Client: The target is UPF0102 protein CTC_01256 from Clostridium tetani: MNSYNKQIGNIGEAVAENYLIQNGYIILDRNFSCRVGEIDIIGKDGDIISFLEVKSRYGNLYGSPGESVNFAKQYKIYKTAQLYILKKKLNRFYFRFDVIEIIFNNYNDDYSIRLIKDAFQL

The starting minibinder is: SISPSGQAILSAARRMLQALSDEEQLKRLAANFAKSIAEEENPEDREMAQGFYRLYVERIEEVRQ

Predicted complex (target, then binder):
């Protein structure tokens, strides 16, 4: 059963990418990783570089809508973003950490998307 | 055969795939999963993997029409 969470997550990331494009984002990178961490989607929202975490799940018995990324995960995302900025020479841009939440309700085959701009700061 | 909870997961995946209409995105998802099928030894996990693969193929065919 849990072996398929990766597949649900992959579908969720594709759905998130499409939603971001529909909301005017330009997608710069997907699944950027290094030794210190990983970032699901990196996009440009106008003049702001957005480092996005995608949270997707199905079912809603005890989901935590709006659950923030914990501090340990935030720190890893921050460190990974710093390396991306250095690698791509993006020092001149403003940066932001966004969360996109996708909840697939398997009882009525519906889903919801919530884009949380500026979800956390370090 | 696939359990009731496995059927619920496949139903959710089918719904999620309806949100995707880009053939290249769908092919990328299917290719990643095809690798997973080749590596499955457990018959129950293999049956679920085949279910996901069929969903991807069905969706790709839908968007081509």
């Amino acid at each position: 059963m849990n072996s398929y969470n990766k597949q649900i997550g992959n579908i969720g990331e594709a759905v998130a990418e499409n939603y971001l494009i529909q909301n005017g984002y330009i997608i710069l990178d997907r699944n950027f990783s290094c030794r210190v961490g990983e970032i699901d989607i990196i996009g440009k929202d106008g003049d702001i570089i957005s480092f996005l975490e995608v949270k997707s799940r199905y079912g809603n018995l005890y989901g935590s809508p709006g659950e923030s990324v914990n501090f340990a995960k935030q720190y890893k995302i921050y460190k990974t973003a710093q390396l991306y900025i250095l690698k791509k020479k993006l020092n001149r841009f403003y940066f932001r950490f966004d969360v996109i939440e996708i909840i697939f309700n398997n009882y009525n085959d519906d889903y919801s998307i919530r884009l949380i701009k500026d979800a956390f700061q370090l | 055969s696939i359990s009731p909870s496995g059927q619920a997961i496949l139903s959710a995946a089918r719904r999620m795939l309806q949100a995707l209409s880009d053939e290249e995105q769908l092919k990328r998802l299917a290719a990643n999963f095809a690798k997973s099928i080749a590596e499955e030894e457990n018959p129950e996990d293999r049956e679920m993997a085949q279910g996901f693969y069929r969903l991807y193929v069905e969706r790709i065919e839908e968007v081509r029409q």

Consultant: All structures and outcomes here are computed predictions, untested by experiment.

Client: What does G6L do to the binder?

Consultant: Predicted affinity decreases. Neither glycine nor leucine at this first-helix position makes lasting contact with the target. Binder Gln25 loses its hydrogen bond to the backbone of target Ala14, but the contacts don't show why.

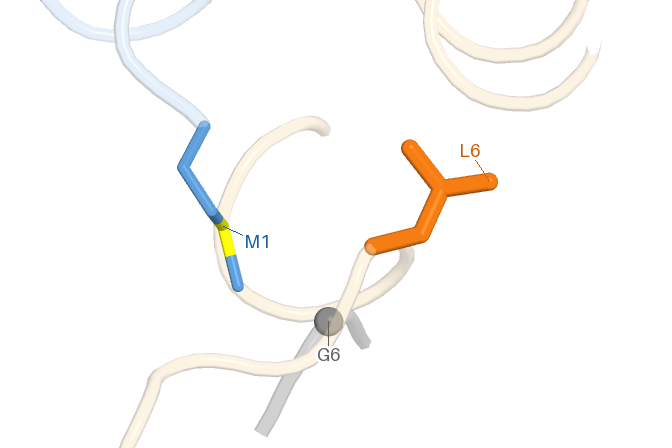
G6L near target Met1, with the old side chain gray, the new one orange and target residues blue. The close-ups each come from a single predicted structure, whose polar contacts are dashed; the discussion ignores those that don't recur across predictions.

Client: What about A12S with M16F?

Consultant: The pair is predicted to weaken binding greatly. In the first helix, Ala12 grazes target Tyr58, while Met16 lies against the target's hydrophobic Ile8, Ile11 and Phe104. The candidate has no reliable placement. A rigid ring may fit that patch less well than flexible methionine, though either edit could be responsible.

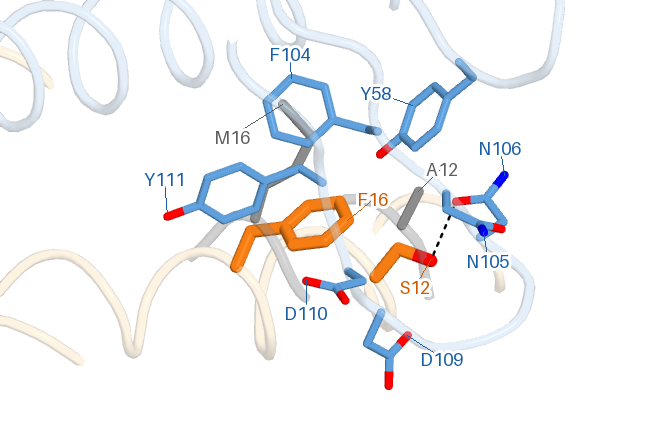
A12S and M16F, with target Tyr58, Phe104 and Tyr111.

Client: And A13V with M16W?

Consultant: This is expected to be a weaker binder. Ala13 brushes target Ile8 and Ile11, and valine only Ile11. Trp16 keeps target Phe104 and reaches Tyr58 and the Asn105 backbone, but leaves both isoleucines. Binder Phe52 also loses target Ile8. The lost hydrophobic packing may outweigh the gains, which include hydrogen bonds from binder Arg15.

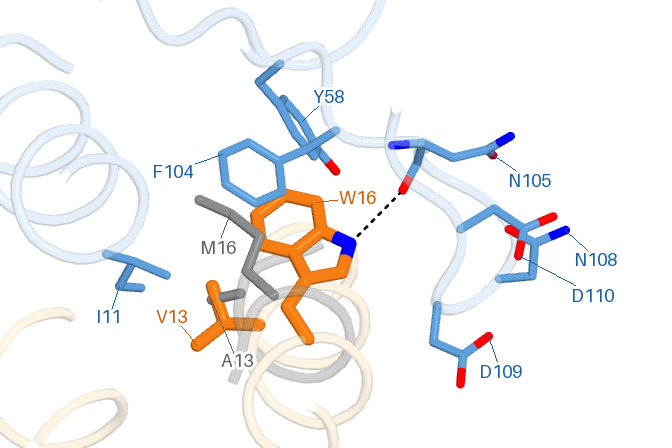
A13V and M16W, with target Ile11, Tyr58, Phe104 and Asn105.

Client: How do R15E and L20H fare?

Consultant: Predicted affinity decreases sharply, and the binding arrangement becomes uncertain. Arg15 starts at the fringe of target Asp109 and Asp110, which could repel glutamate. Leu20, in the loop after the first helix, covers target Ala14 and Val15, a nonpolar surface that probably suits histidine poorly.

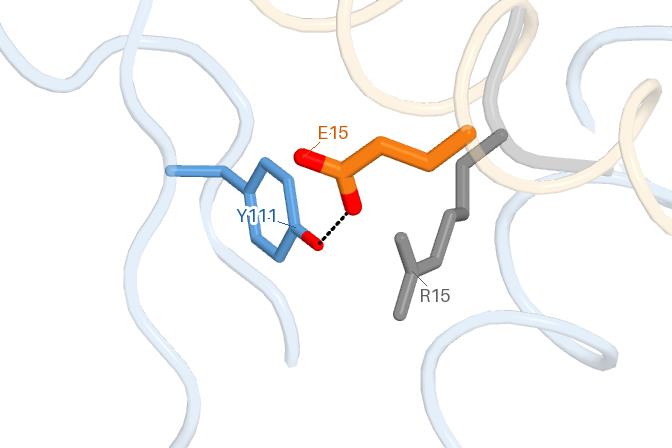
R15E near target Tyr111, with the old binder overlaid on the new pose.

Client: What happens with Q25S and F52E?

Consultant: They are predicted to diminish binding greatly, leaving no dependable pose. Gln25, in the second helix, hydrogen-bonds to target Asn18 and the Ala14 backbone, and serine may be too short for that. Phe52, in the third, rests against target Tyr4, Gln7 and Ile8, where burying a charge would probably be costly.

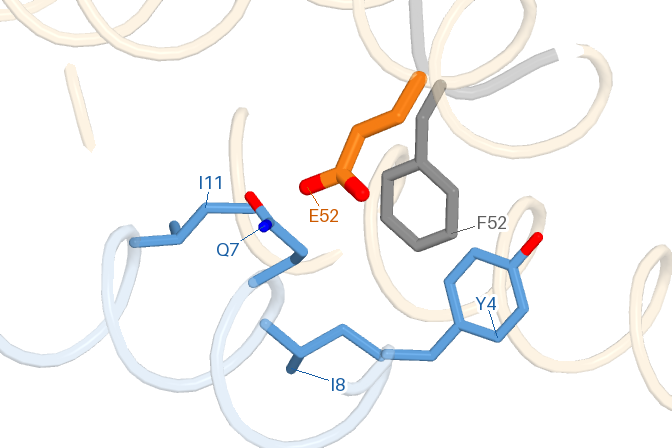
F52E, with target Tyr4, Gln7, Ile8 and Ile11.

Client: And Q25Y alone?

Consultant: It is predicted to weaken binding. Tyrosine's bulky ring probably cannot reproduce the way glutamine's amide meets target Ala14 and Asn18, but the complex is too uncertain to assign new contacts.

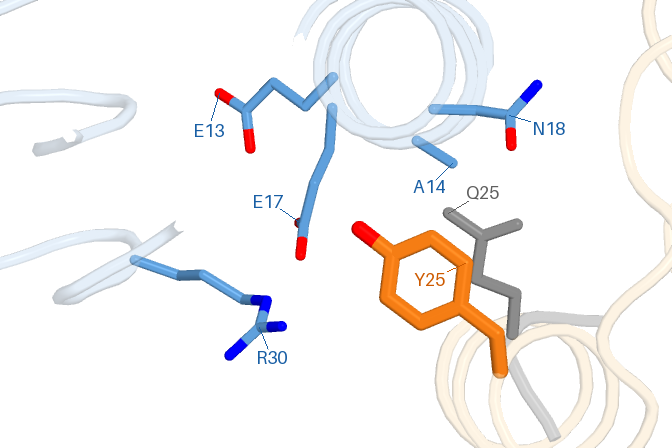
Q25Y, with target Ala14, Glu17 and Asn18.

Client: What does R15N do?

Consultant: Predicted affinity is about the same, so the starting design remains the incumbent. Where arginine only skims the target, asparagine touches target Asp109 and hydrogen-bonds to its backbone and that of Asn108. Other hydrogen bonds appear too, while binder Gln25 loses its bond to target Ala14. Exposed hydrogen bonds often add little, because they replace bonds to water.

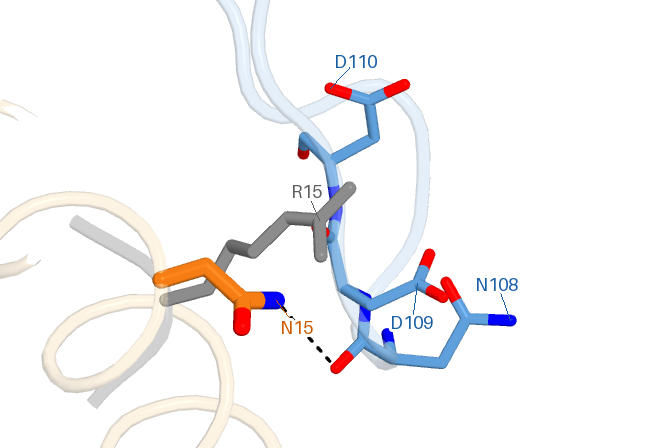
R15N, with target Asn108, Asp109 and Asp110.

Client: Suppose G6L comes with Q25W?

Consultant: That candidate is expected to be a much weaker binder, with no trustworthy placement. G6L is already unfavorable alone. Tryptophan plausibly adds to the damage by removing the amide that bonds to target Ala14 and Asn18.

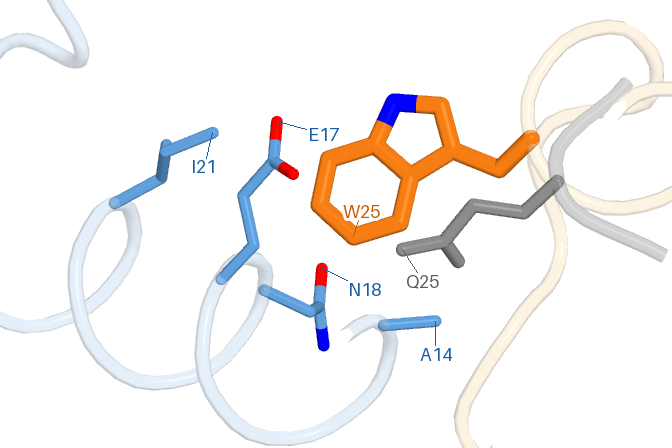
Q25W, with target Ala14, Glu17, Asn18 and Ile21.

Client: How about A19V with L20N?

Consultant: Predicted affinity decreases steeply, and the new contacts are unresolved. Ala19 sits against target Tyr111, where branched valine might crowd. Asparagine resembles Leu20 in size but offers a polar amide to target Ala14 and Val15. The two effects can't be separated.

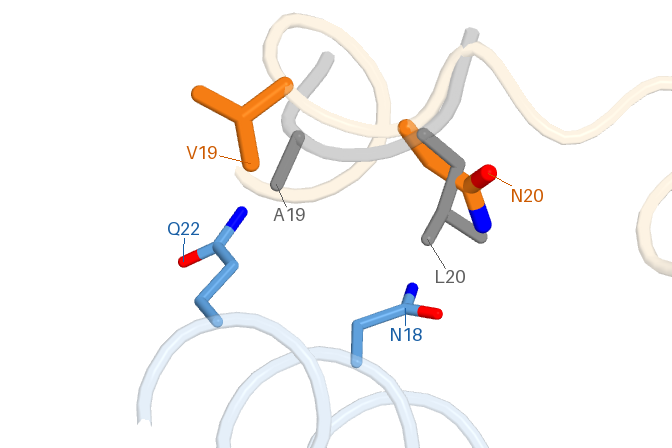
A19V and L20N near target Asn18 and Gln22, with the old binder overlaid on the new pose.

Client: And L20Y by itself?

Consultant: This edit is predicted to diminish binding. No clear pose emerges, so it is only an inference that target Ala14 and Val15 prefer a compact aliphatic partner to a large ring with a hydroxyl.

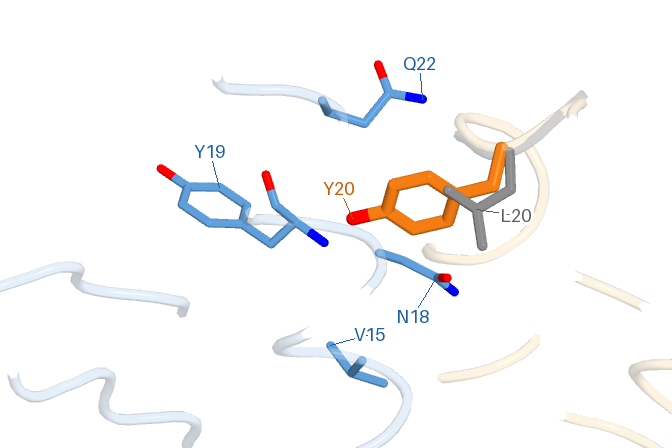
L20Y near target Val15, Asn18 and Tyr19, with the old binder overlaid on the new pose.

Client: What comes of F33A?

Consultant: It is predicted to strengthen binding, and this candidate becomes the incumbent. Phe33, in the second helix, leans on target Gln7, which alanine hardly reaches. The binder's Ala19 backbone gains a hydrogen bond to target Asn18 as Gln25 loses its own. Binder Asp45 meets target Ser3, and binder Phe52 loses target Tyr4 and Ile8. Removing the ring may let the helices settle differently, though these mixed changes don't clearly explain the gain.

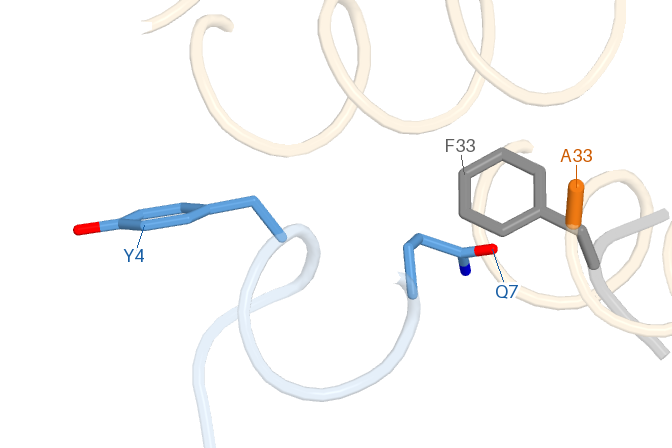
F33A, with target Tyr4 and Gln7.

Client: What if S11N and N32S are added?

Consultant: Predicted affinity holds roughly steady, and neither is kept. Binder position 11 gives up its contact with target Asp109, while Ser32 hydrogen-bonds to target Asn10, which Asn32 only grazes. These changes may offset each other. Binder Gln25 and Phe52 recover their earlier contacts without evident benefit.

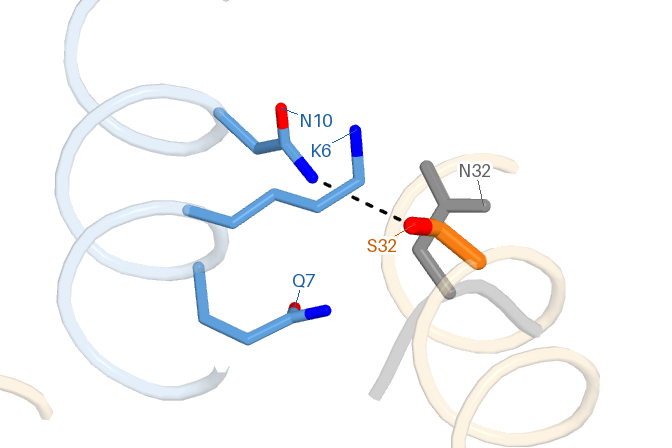
N32S, with target Lys6, Gln7 and Asn10.

Client: And A12L with M48E?

Consultant: Together they are predicted to boost binding, and both join F33A in the incumbent. Ala12 by now touches target Phe104, and leucine offers that ring more hydrophobic surface. In the third helix, Glu48 keeps methionine's contact with target Tyr4 and adds Ser3. Binder Phe52 regains target Tyr4 and Ile8, and binder Leu29 moves from target Ala14 to Ile11, though some other contacts lapse. Better hydrophobic packing is a plausible cause, but neither edit can take sole credit.

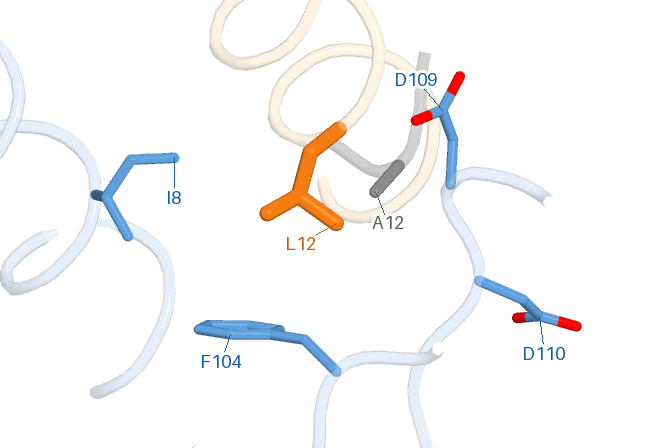
A12L, with target Ile8, Phe104 and Asp109.

Client: How do R28Q and E48H compare with that?

Consultant: Predicted binding is essentially unchanged, so the incumbent stays. Glutamine removes the positive charge of binder Arg28 near target Arg30 but finds no stable partner. His48 remains against target Tyr4 and hydrogen-bonds to it and Ser3. Both look helpful chemically, yet bring no net gain, perhaps because binder Met16 loses target Val15.

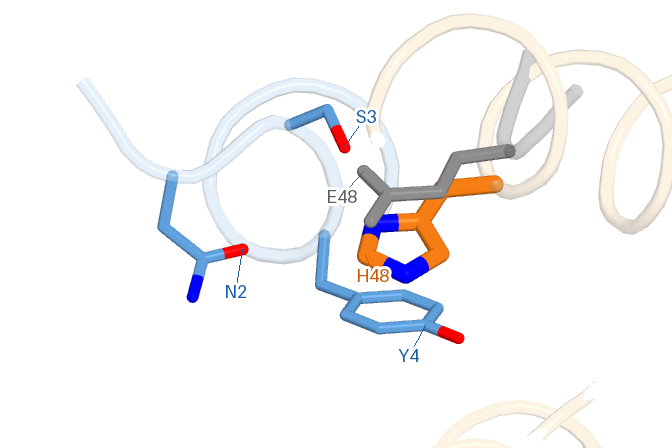
E48H, with target Asn2, Ser3 and Tyr4.

Client: What about L12I with E48I?

Consultant: This candidate is expected to bind about as well, and isn't carried forward. Ile12 keeps target Phe104 and adds Asp109, while Ile48 keeps target Tyr4 and drops Ser3. That suggests position 12 accepts either aliphatic shape and position 48 need not be charged.

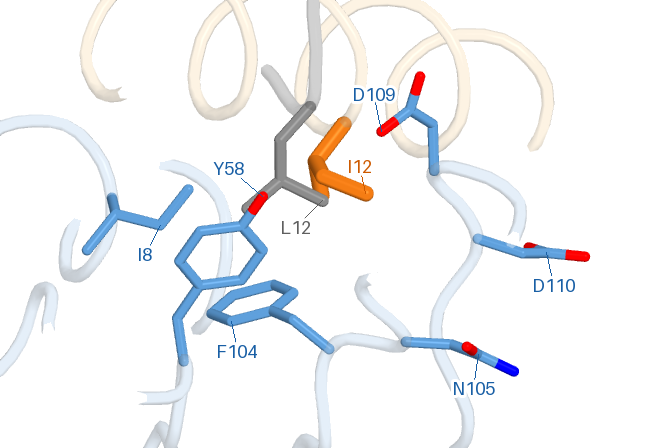
L12I, with target Ile8, Phe104 and Asp109.

Client: And A13R with A19M?

Consultant: Predicted affinity decreases greatly, and the binder adopts a different pose. In the incumbent, Ala13 lightly touches target Ile8 and Ile11, and the Ala19 backbone bonds to target Asn18. Arg13 instead meets target Tyr94 and Phe95 and bonds to the Asn91 and Phe93 backbones, while Met19 touches target Gln82. A long, charged side chain may not fit beside the isoleucines, though methionine could contribute.

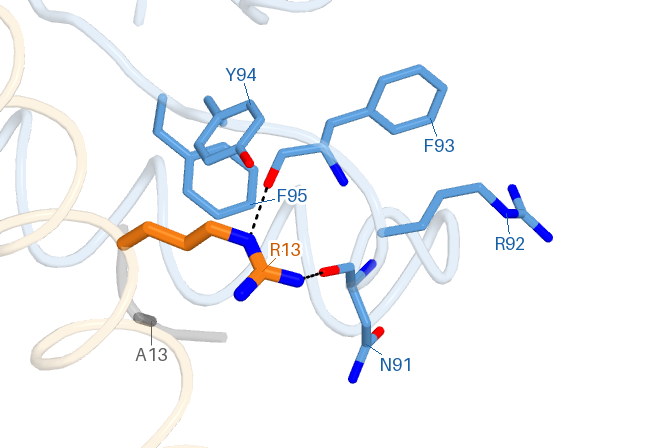
A13R near target Asn91, Phe93, Tyr94 and Phe95, with the old binder overlaid on the new pose.

Client: What do I9F and L20V do?

Consultant: They leave predicted affinity about level, and the incumbent stands. Ile9, in the first helix, contacts target Tyr4 and Ile8, and phenylalanine trades Ile8 for Met1 and Tyr58. The shorter Val20 holds target Ala14 but loses Val15. Binder Leu12 and Met16 pick up target Ile8, which may compensate.

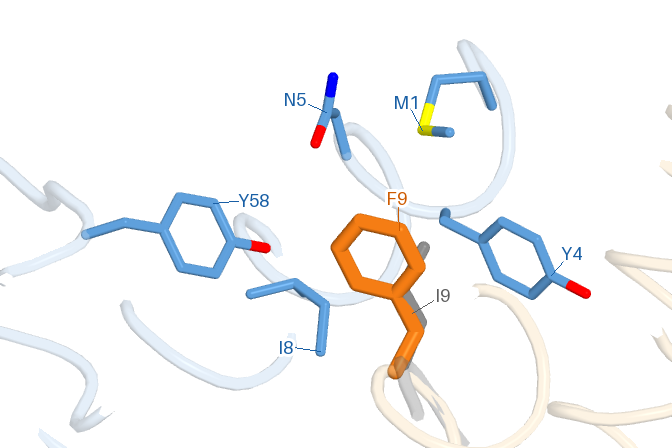
I9F, with target Met1, Tyr4, Ile8 and Tyr58.

Client: Which design is best overall?

Consultant: The one carrying A12L, F33A and M48E, which has a confidently modelled interface and is expected to be a much stronger binder than the start: SISPSGQAILSLARRMLQALSDEEQLKRLAANAAKSIAEEENPEDREEAQGFYRLYVERIEEVRQ

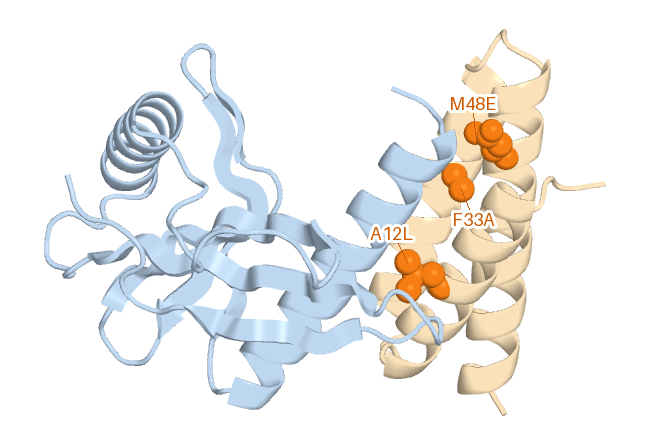
The final complex, with the target pale blue, the binder pale orange and the side chains changed by A12L, F33A and M48E as orange spheres.

Client: So what does this target want from a binder?

Consultant: The predictions favor hydrophobic cover for the target helix running through Tyr4, Ile8, Ile11, Ala14 and Val15, and for nearby Phe104 and Tyr111. The binder supplies it with flexible Met16, aromatic Phe52, and aliphatic Ile9, Leu12, Leu17, Leu20 and Leu29. Around these, binder Gln25 hydrogen-bonds to the backbone of target Ala14, binder Tyr56 bonds to target Gln7, and binder Arg15 forms a salt bridge with target Asp110.

They also favor alanine over phenylalanine at binder position 33, and leucine or isoleucine at 12, while 48 accepts varied side chains against target Tyr4. They disfavor leucine at 6, aromatic rings at 25, and polar or aromatic residues at 20. On the evidence of paired edits only, they also favor keeping 13 and 19 small, and avoiding rings at 16 and negative charge at 15 or 52. Preserving the hydrophobic fit appears to matter more than adding hydrogen bonds at its edge.